A tryptophan on a loop is the most distinctive residue of this site, on a haloacid dehalogenase from Syntrophobacterales. The site also takes in an acid-rich helix and a short stretch of strand and loop. Our binder is a 68-residue minibinder.

Target sequence: MHPRELAYDIDGVVADTMAVLVELARDRYGVSGLRKDDLRQYDLHQCVPLDRETVDELICLTLDDEHTGRVPAMPGAPELLTELAAHGPLRFVTARIWPESIVRWLHATLPGVAGSHIQVIATGDPEAKLAVLHELGVRYFLEDRLETCELLARDGIQPLLFDQPWNRRPTTYPRISDWFDLRQRLRV

Starting binder: MTLAEVVAALKAAGFTKLEIFRIVQYLHEDEDGDIRVSKNETYPALVERYAPFLDELNERLRRERAAQ

Folding the sequences together gives this model.
Amino acid sequence: MHPRELAYDIDGVVADTMAVLVELARDRYGVSGLRKDDLRQYDLHQCVPLDRETVDELICLTLDDEHTGRVPAMPGAPELLTELAAHGPLRFVTARIWPESIVRWLHATLPGVAGSHIQVIATGDPEAKLAVLHELGVRYFLEDRLETCELLARDGIQPLLFDQPWNRRPTTYPRISDWFDLRQRLRV
Amino acid sequence: MTLAEVVAALKAAGFTKLEIFRIVQYLHEDEDGDIRVSKNETYPALVERYAPFLDELNERLRRERAAQ
């Protein structure tokens, strides 16, 4: 797998966004004992013990400018992405409706990468990623959402499933356990 | 593109980010390329406020598609 053939999701892949969501659920909404490992479905309405309206508020708050600025990077992601940028621009595809804060976050997280080598396309819609990935001409996409992986696999994009509690079901997609595992696969 | 236009129109009409986030979850594109809102029992008043903007947006999108 060549680095030029790969694009990346951001939330749940590069950015540990759910770490902030869990903190807010506890500190703002009183959900004691919720951990990232308890988030066993991608649809948070199904696994966070709050009503649907309140989960919408929690998600929107998590994704705002202030809280996006606090998101930790997944271990090893900044280091490997910085190395990969030497092979050409890094291509990120995000479903965020308002991508500005996560774009700023990427630049802050990758200070050793020239700004022109950080390319971000915001679709606003998870299902729109397929068309964007074909336009980019990539073969592989690192993604944490199983439904997105299924859509991509049916139409010529090989999903690489980034391991998260909400996607630990048997699948046929290559599972990437972390960014150190991804490093080993790029030497092939 | 069309989702971005819906978001921009709602922002200009004074909908908050939370209100936009809530309704976008129920948007879909139908077989003719029109943007529709699924029946929504969670936010029915918000859907009612939203529907006229979608009607105007869809009319514009139809004209743009016909011009191509």

Every structure here is computed, and every statement about binding is inferred from those models, with nothing measured.

At the start, the binder's first helix sets Leu3 against target Gly124 and Asp125, and Val7 against target Ile97 and Trp98. Its second helix meets Trp98 through Lys17 and Ile20, and the acidic helix through Leu18, Phe21, Arg22 and Gln25. Binder loop residues Thr42 and Tyr43 also reach that helix. Each variant is compared with the reference, the best design so far, and all replacements are in the binder.

Q: What happens with tyrosine in place of Leu3 and leucine in place of Tyr26?

A: The pair is predicted to diminish binding. Tyr3 lies against target Gly124 and Asp125 just as leucine does, so the ring finds no new partner. In the second helix, Leu26 gives up the tyrosine's glancing contact with target Arg52. These small differences do not explain the outcome well.

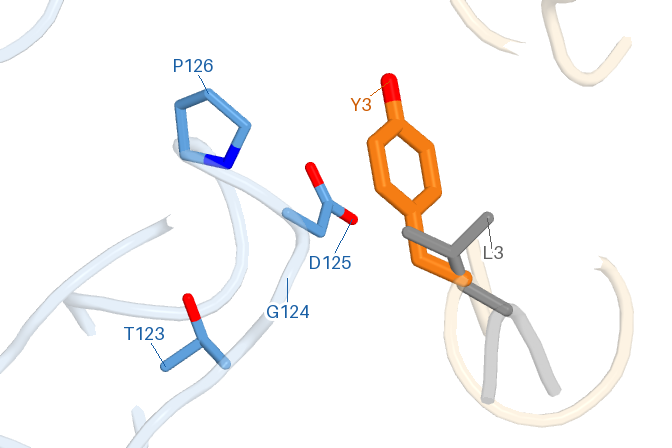
Tyrosine in place of Leu3 near target Gly124 and Asp125, with the old side chain gray, the new one orange and target residues blue. Dashes in these pictures mark polar contacts in a single prediction; the discussion ignores those that don't recur across predictions.

Q: What about asparagine in place of Arg22 and aspartate in place of Gln25?

A: This variant is predicted to diminish binding greatly, and it yields no reliable pose. In the reference, Arg22 forms a salt bridge with target Glu57 and a hydrogen bond to the Glu53 backbone, while Gln25 hydrogen-bonds to target Asp56. Removing a positive charge and adding a negative one beside these acids plausibly creates repulsion.

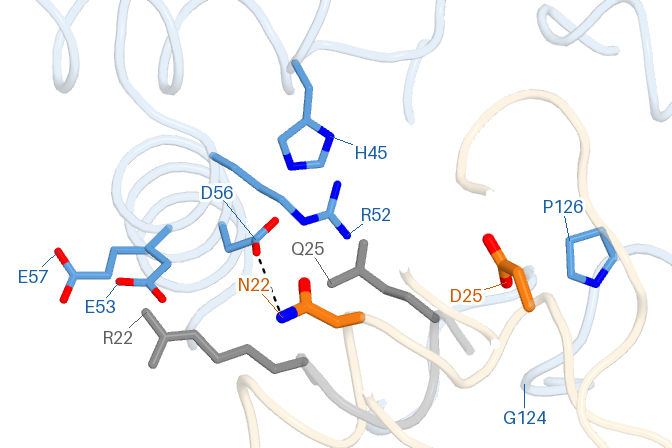
Asparagine in place of Arg22 and aspartate in place of Gln25, with target Glu53, Asp56 and Glu57.

Q: Suppose we put leucine in place of Ala4 and glutamate in place of Asp32?

A: Together they are predicted to boost binding. Ala4, in the first helix, has no lasting contact, whereas leucine reaches target Ile97, Ala122, Thr123 and Gly124. Loop position 32 stays off the target with either acid. Added nonpolar packing is the likely explanation, although the replacements are not tested separately. Both enter the reference.

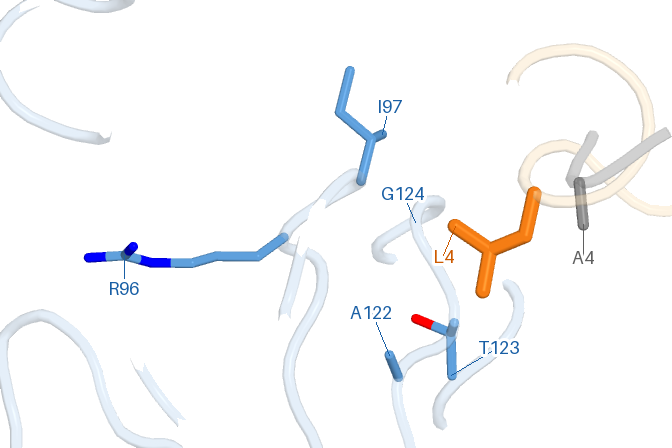
Leucine in place of Ala4, with target Ile97, Ala122, Thr123 and Gly124.

Q: How does the design fare with phenylalanine in place of Leu4 and tyrosine in place of Lys17?

A: Predicted binding is sharply diminished. Phe4 keeps target Ile97 and Gly124 and reaches Pro99, but leaves Ala122 and Thr123, perhaps because a rigid ring cannot settle where leucine does. Tyr17 rests against target Trp98 as lysine does, though without the charge.

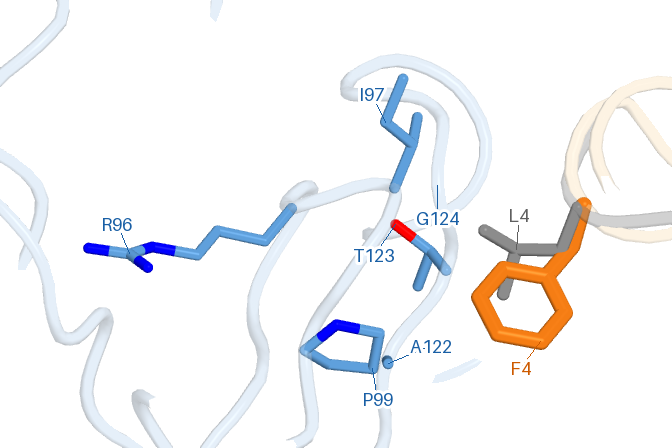
Phenylalanine in place of Leu4, with target Ile97, Pro99, Ala122, Thr123 and Gly124.

Q: And swapping isomers, with isoleucine in place of Leu4 and leucine in place of Ile20?

A: The swap is predicted to diminish binding. Ile4 no longer reaches target Ile97, and binder Leu3 loses target Gly124, while Leu20 stays on target Trp98. Binder Val24 does pick up Ile97, and Gln25 gains a hydrogen bond to target Arg52. Size and hydrophobicity are unchanged, so where the side chains branch seems to matter. We keep the reference.

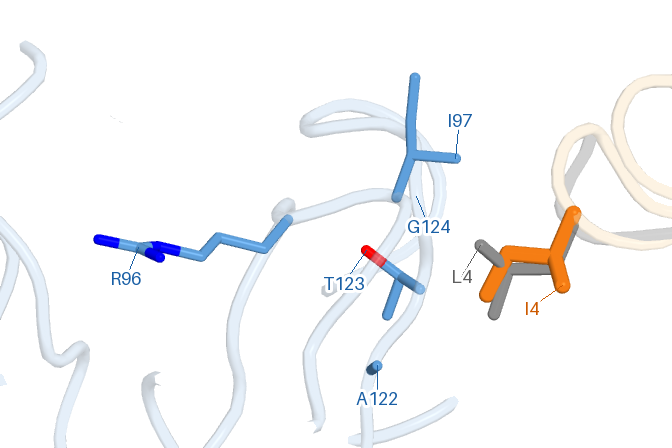
Isoleucine in place of Leu4, with target Ile97, Ala122, Thr123 and Gly124.

Q: What follows from lysine in place of Gln25 and methionine in place of Tyr50?

A: This combination is predicted to boost binding. Lys25 gives up glutamine's hydrogen bond to target Asp56 and sits near the like charge of target Arg52. Position 50, in the third helix, is off the interface before and after. Binder Val24 gains target Ile97, while Phe21 loses its contact with target Trp98. The contacts offer no clear explanation, though extra positive charge may suit an acidic site overall. Both replacements are carried into the reference.

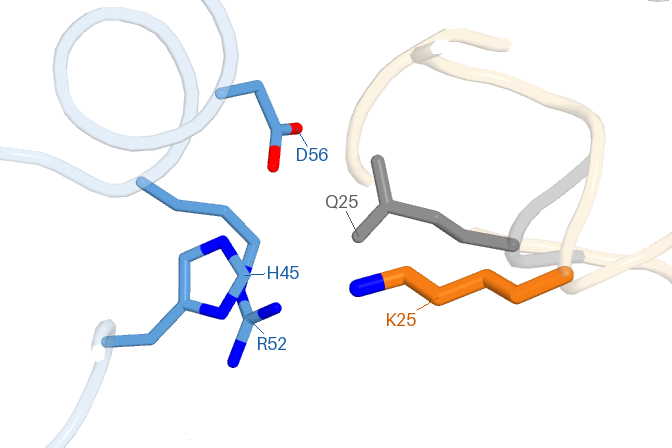
Lysine in place of Gln25, with target His45, Arg52 and Asp56.

Q: Now take leucine in place of Lys17 and glycine in place of Ile20. What results?

A: The models predict greatly diminished binding, with a shifted pose. Leu17 spreads from target Trp98 to Cys60, Leu63, Asp64 and Ile97, and binder Lys11 finds target Asp65 and Trp98. But Gly20 leaves Trp98 and only grazes Ile97, while binder Leu3 loses target Gly124 and Asp125, and Phe21 loses target Ile59. Glycine offers the indole no side chain and tends to destabilize helices, which could account for the shift.

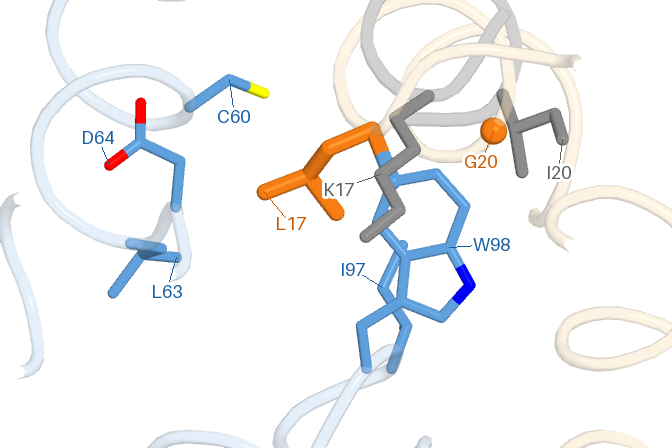
Leucine in place of Lys17 and glycine in place of Ile20, with target Cys60, Leu63, Asp64, Ile97 and Trp98.

Q: What do glutamate in place of Leu4 and lysine in place of Arg22 do?

A: They are predicted to diminish binding. Glu4 abandons the patch around target Ile97 and Ala122, a poor setting for a charge. Arg22 in the current reference lies along target Asp56 and hydrogen-bonds to the Glu53 backbone, and Lys22 trades both for contact and a salt bridge with Glu53. Either loss could contribute.

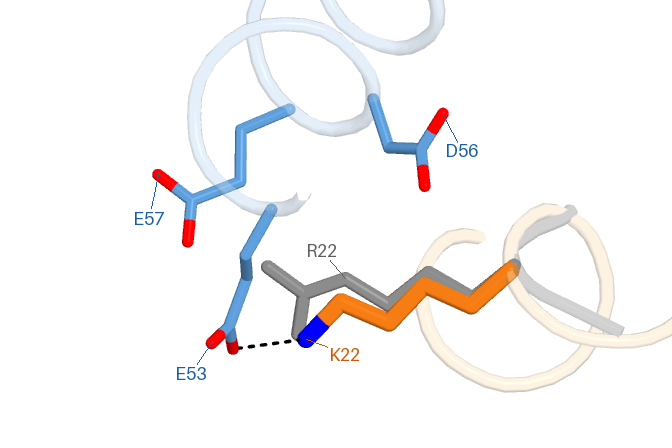
Lysine in place of Arg22, with target Glu53, Asp56 and Glu57.

Q: Where do histidine in place of Leu3 and phenylalanine in place of Leu18 take us?

A: They take us to diminished predicted binding. His3 retains target Gly124 and Asp125, and Phe18 adds target Asp56 to leucine's Glu57 and Cys60. However, binder Arg22 exchanges its hydrogen bond to the target Glu53 backbone for a salt bridge with Asp56, and binder Tyr43 loses Glu53. The larger ring may be displacing its neighbors.

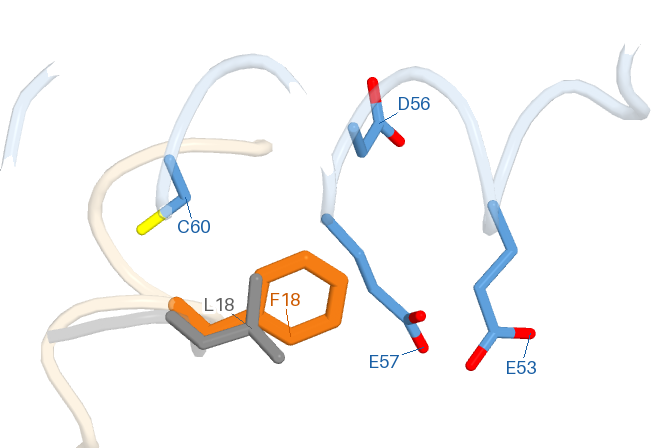
Phenylalanine in place of Leu18, with target Glu53, Asp56, Glu57 and Cys60.

Q: Consider glutamate in place of Lys17 and leucine in place of Phe21. What changes?

A: Binding is predicted to diminish. Glu17 still touches target Trp98, but reverses a charge near an acidic surface. Phe21 covers target Asp56, Ile59 and Cys60, whereas Leu21 misses Ile59 and touches Trp98. The smaller side chain may cover the helix less well.

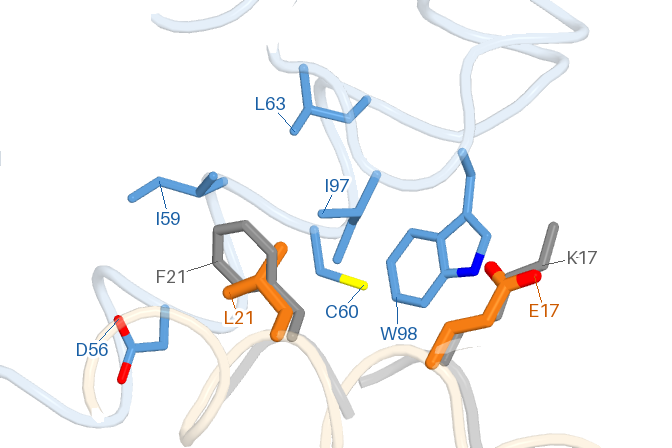
Leucine in place of Phe21 and glutamate in place of Lys17, with target Asp56, Ile59, Cys60 and Trp98.

Q: What if we put glutamine in place of Lys25 and lysine in place of Tyr43?

A: A large drop in binding is predicted. Tyr43 lies against target Glu53 and hydrogen-bonds to Asp56; Lys43 does neither, and binder Thr42 loses target Arg52 too. Gln25 merely brushes target His45, while binder Leu18 and Arg22 form new interactions with Asp56. Since earlier references carry Gln25, the lost tyrosine is the stronger suspect. Positive charge alone does not appear to secure a hold here.

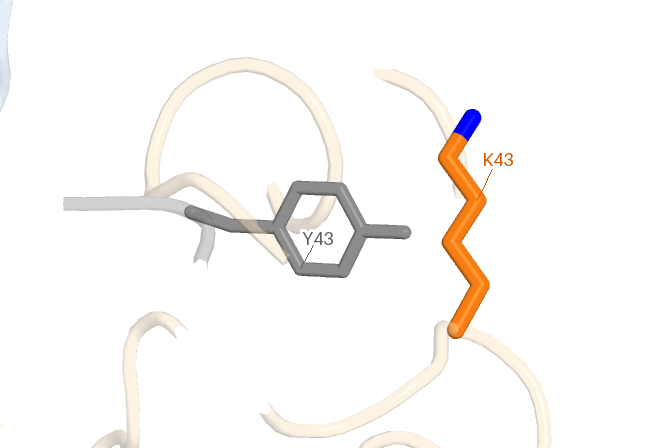
Lysine in place of Tyr43, with the reference overlaid on the variant's pose and no target residue near enough to draw.

Q: How about threonine in place of Lys17 and glutamine in place of Arg22?

A: These replacements are predicted to diminish binding. Thr17 remains on target Trp98. Gln22 hydrogen-bonds to target Asp56 but lacks arginine's bond to the Glu53 backbone. Binder Leu18 slides from target Cys60 toward Asp56, and Tyr43 from target Glu53 toward Arg52. Removing two positive charges may also be costly beside these acids.

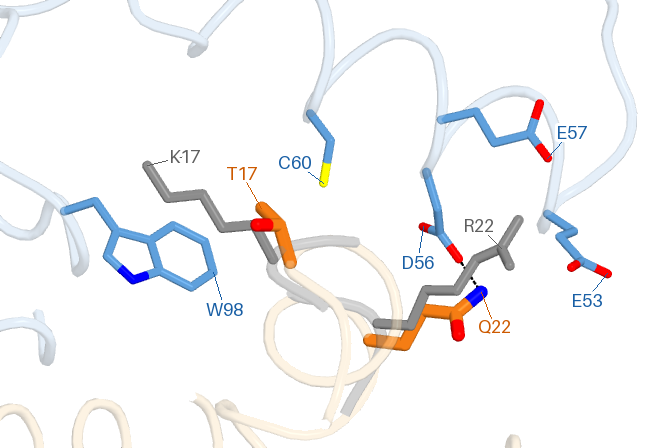
Glutamine in place of Arg22 and threonine in place of Lys17, with target Glu53, Asp56, Glu57, Cys60 and Trp98.

Q: What is the effect of methionine in place of Leu18 and tryptophan in place of Phe21?

A: The predicted effect is to diminish binding. Met18 keeps target Glu57 and Cys60. Trp21 keeps target Ile59 and Cys60, extends to Leu63 and hydrogen-bonds to the Asp56 backbone. Yet binder Arg22 loses its hold on both Glu53 and Asp56, suggesting that the added bulk comes at its expense.

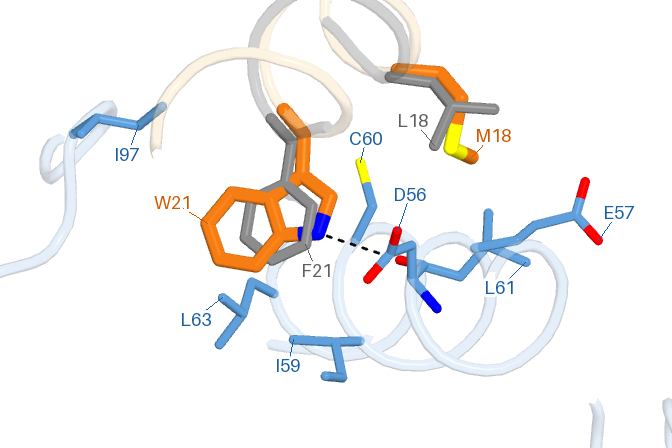
Tryptophan in place of Phe21 and methionine in place of Leu18, with target Asp56, Glu57, Ile59, Cys60 and Leu63.

Q: And lysine in place of Leu18, with arginine in place of Pro52?

A: Here binding is predicted to diminish steeply. Lys18 leaves target Glu57 and scarcely meets Cys60. Binder position 52, in the third helix, stays off the target. Binder Val7 loses target Ile97, Arg22 loses its backbone hydrogen bond, and Phe21 moves from target Asp56 toward Leu63. Despite the nearby acids, position 18 seems to need nonpolar packing, though removing proline might also alter the fold.

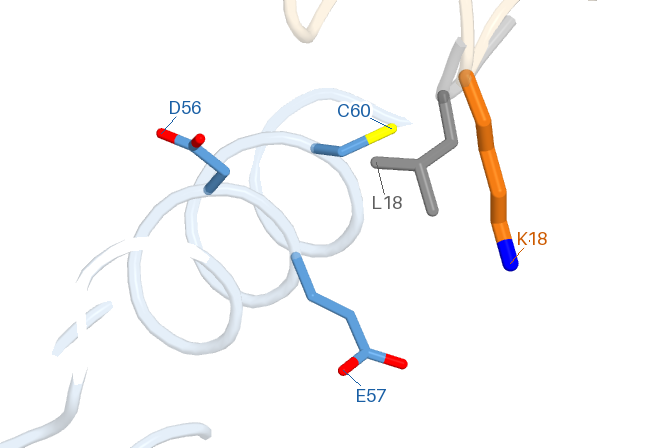
Lysine in place of Leu18, with target Asp56, Glu57 and Cys60.

Q: What comes of pairing tryptophan in place of Phe21 with lysine in place of Arg22?

A: The pairing is predicted to diminish binding. Trp21 keeps phenylalanine's partners and adds target Leu63. Lys22 again forms a salt bridge with target Glu53, giving up that residue's backbone and Asp56. Arginine's broad guanidinium group may bridge these positions better than lysine's amine.

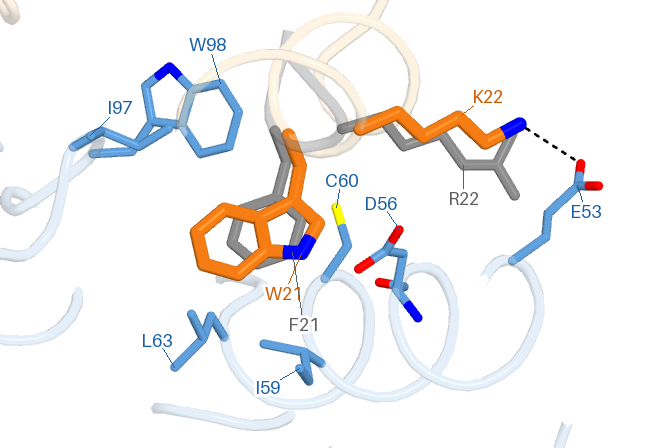
Tryptophan in place of Phe21 and lysine in place of Arg22, with target Glu53, Asp56, Ile59, Cys60 and Leu63.

Q: What happens with leucine in place of Val7 and alanine in place of Leu18?

A: Predicted binding diminishes greatly, and the binder adopts a different pose. Leu7 keeps target Trp98 but loses Ile97, and Ala18 reaches neither target Glu57 nor Cys60. Enlarging one side chain while shrinking the other probably spoils the fit across the site.

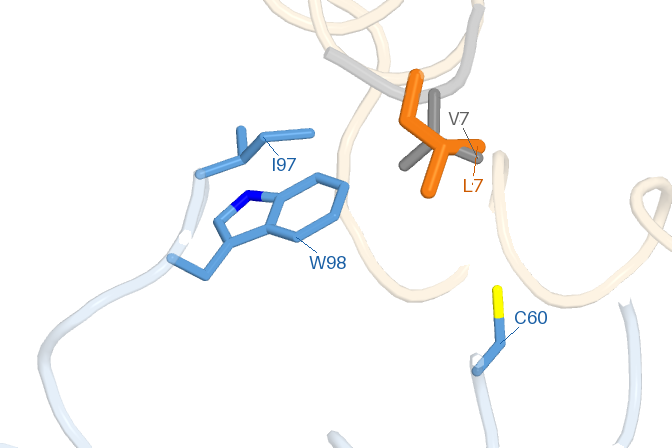
Leucine in place of Val7, with the reference overlaid on the variant's pose, beside target Cys60, Ile97 and Trp98.

Q: Suppose we put isoleucine in place of Phe21 and arginine in place of Lys25?

A: This variant is predicted to diminish binding. Arg25, still near target Arg52, gains a salt bridge with target Asp43 and a hydrogen bond to His45. Ile21 keeps target Cys60 and touches Trp98 but leaves Asp56 and Ile59. Binder Leu3 also loses target Gly124, and Val24 loses target Ile97. The new polar bonds apparently do not repay the lost packing.

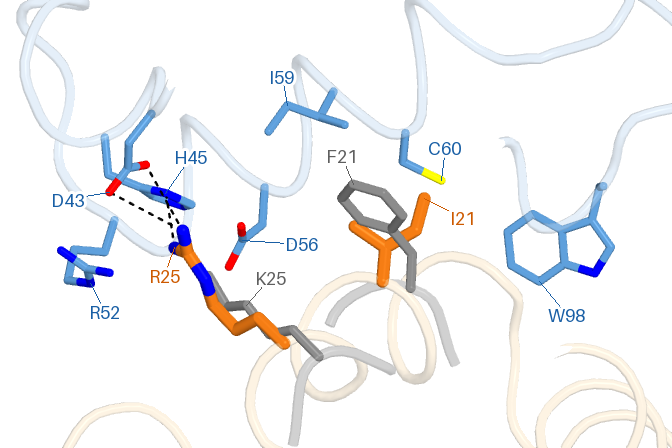
Isoleucine in place of Phe21 and arginine in place of Lys25, with target Asp43, His45, Arg52, Asp56, Ile59, Cys60 and Trp98.

Q: What of leucine in place of Lys17 and tryptophan in place of Lys25?

A: Together these are predicted to diminish binding. Leu17 stays against target Trp98, and Trp25 only skims target Gly124 and Pro126. Binder Phe21 regains Trp98, but Val7 loses target Ile97. Two positive charges are traded for little new packing, which may explain the result.

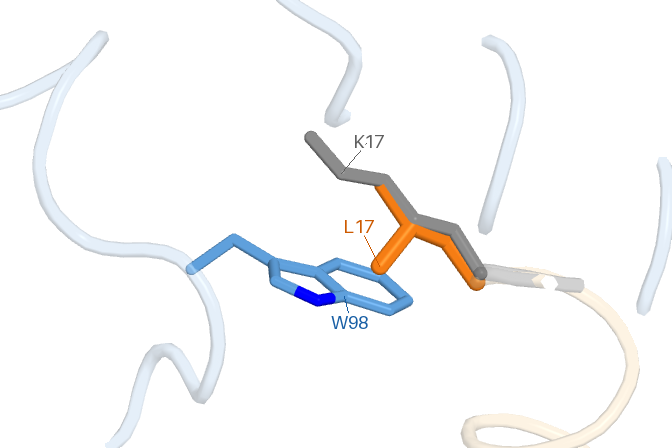
Leucine in place of Lys17, with target Trp98.

The best design overall is the reference carrying Leu4, Lys25, Glu32 and Met50. It is predicted to boost binding relative to the start, and its interface is modelled with confidence.

Final binder: MTLLEVVAALKAAGFTKLEIFRIVKYLHEDEEGDIRVSKNETYPALVERMAPFLDELNERLRRERAAQ

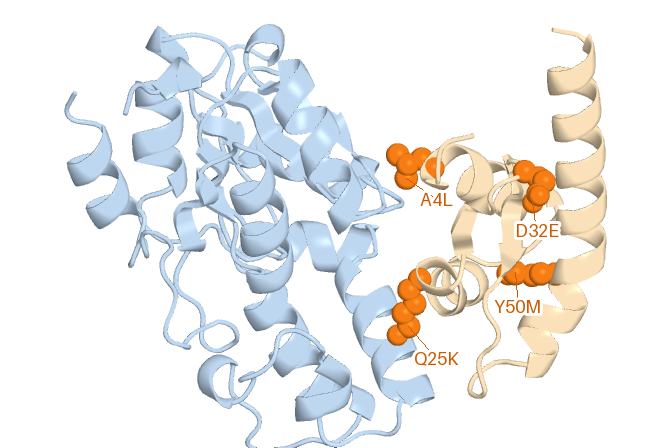
The final complex, with the target pale blue, the binder pale orange and side chains that differ from the start as orange spheres.

So what does this target want? Replacements come in pairs, so preferences at single positions remain inferences. The predictions favor closely fitted aliphatic side chains from the binder: Leu3 and Leu4 along target Ala122 to Asp125, and Leu4, Val7, Ile20 and Val24 around target Ile97 and Trp98, with Lys17 also beside the indole. Against the target's acidic helix, they favor Leu18 on Glu57 and Cys60, Phe21 across Asp56, Ile59 and Cys60, and hydrogen bonds from Arg22 to the Glu53 backbone and from Tyr43 to Asp56. Lysine at binder position 25 is favored more tentatively, since its contacts do not show why.

The predictions argue against placing acids near that helix or at binder position 4, putting lysine at 18 or 43, and cutting 18 or 20 down to alanine or glycine. They also discourage larger rings at 4, 18 and 21, where new contacts come with losses elsewhere in the interface.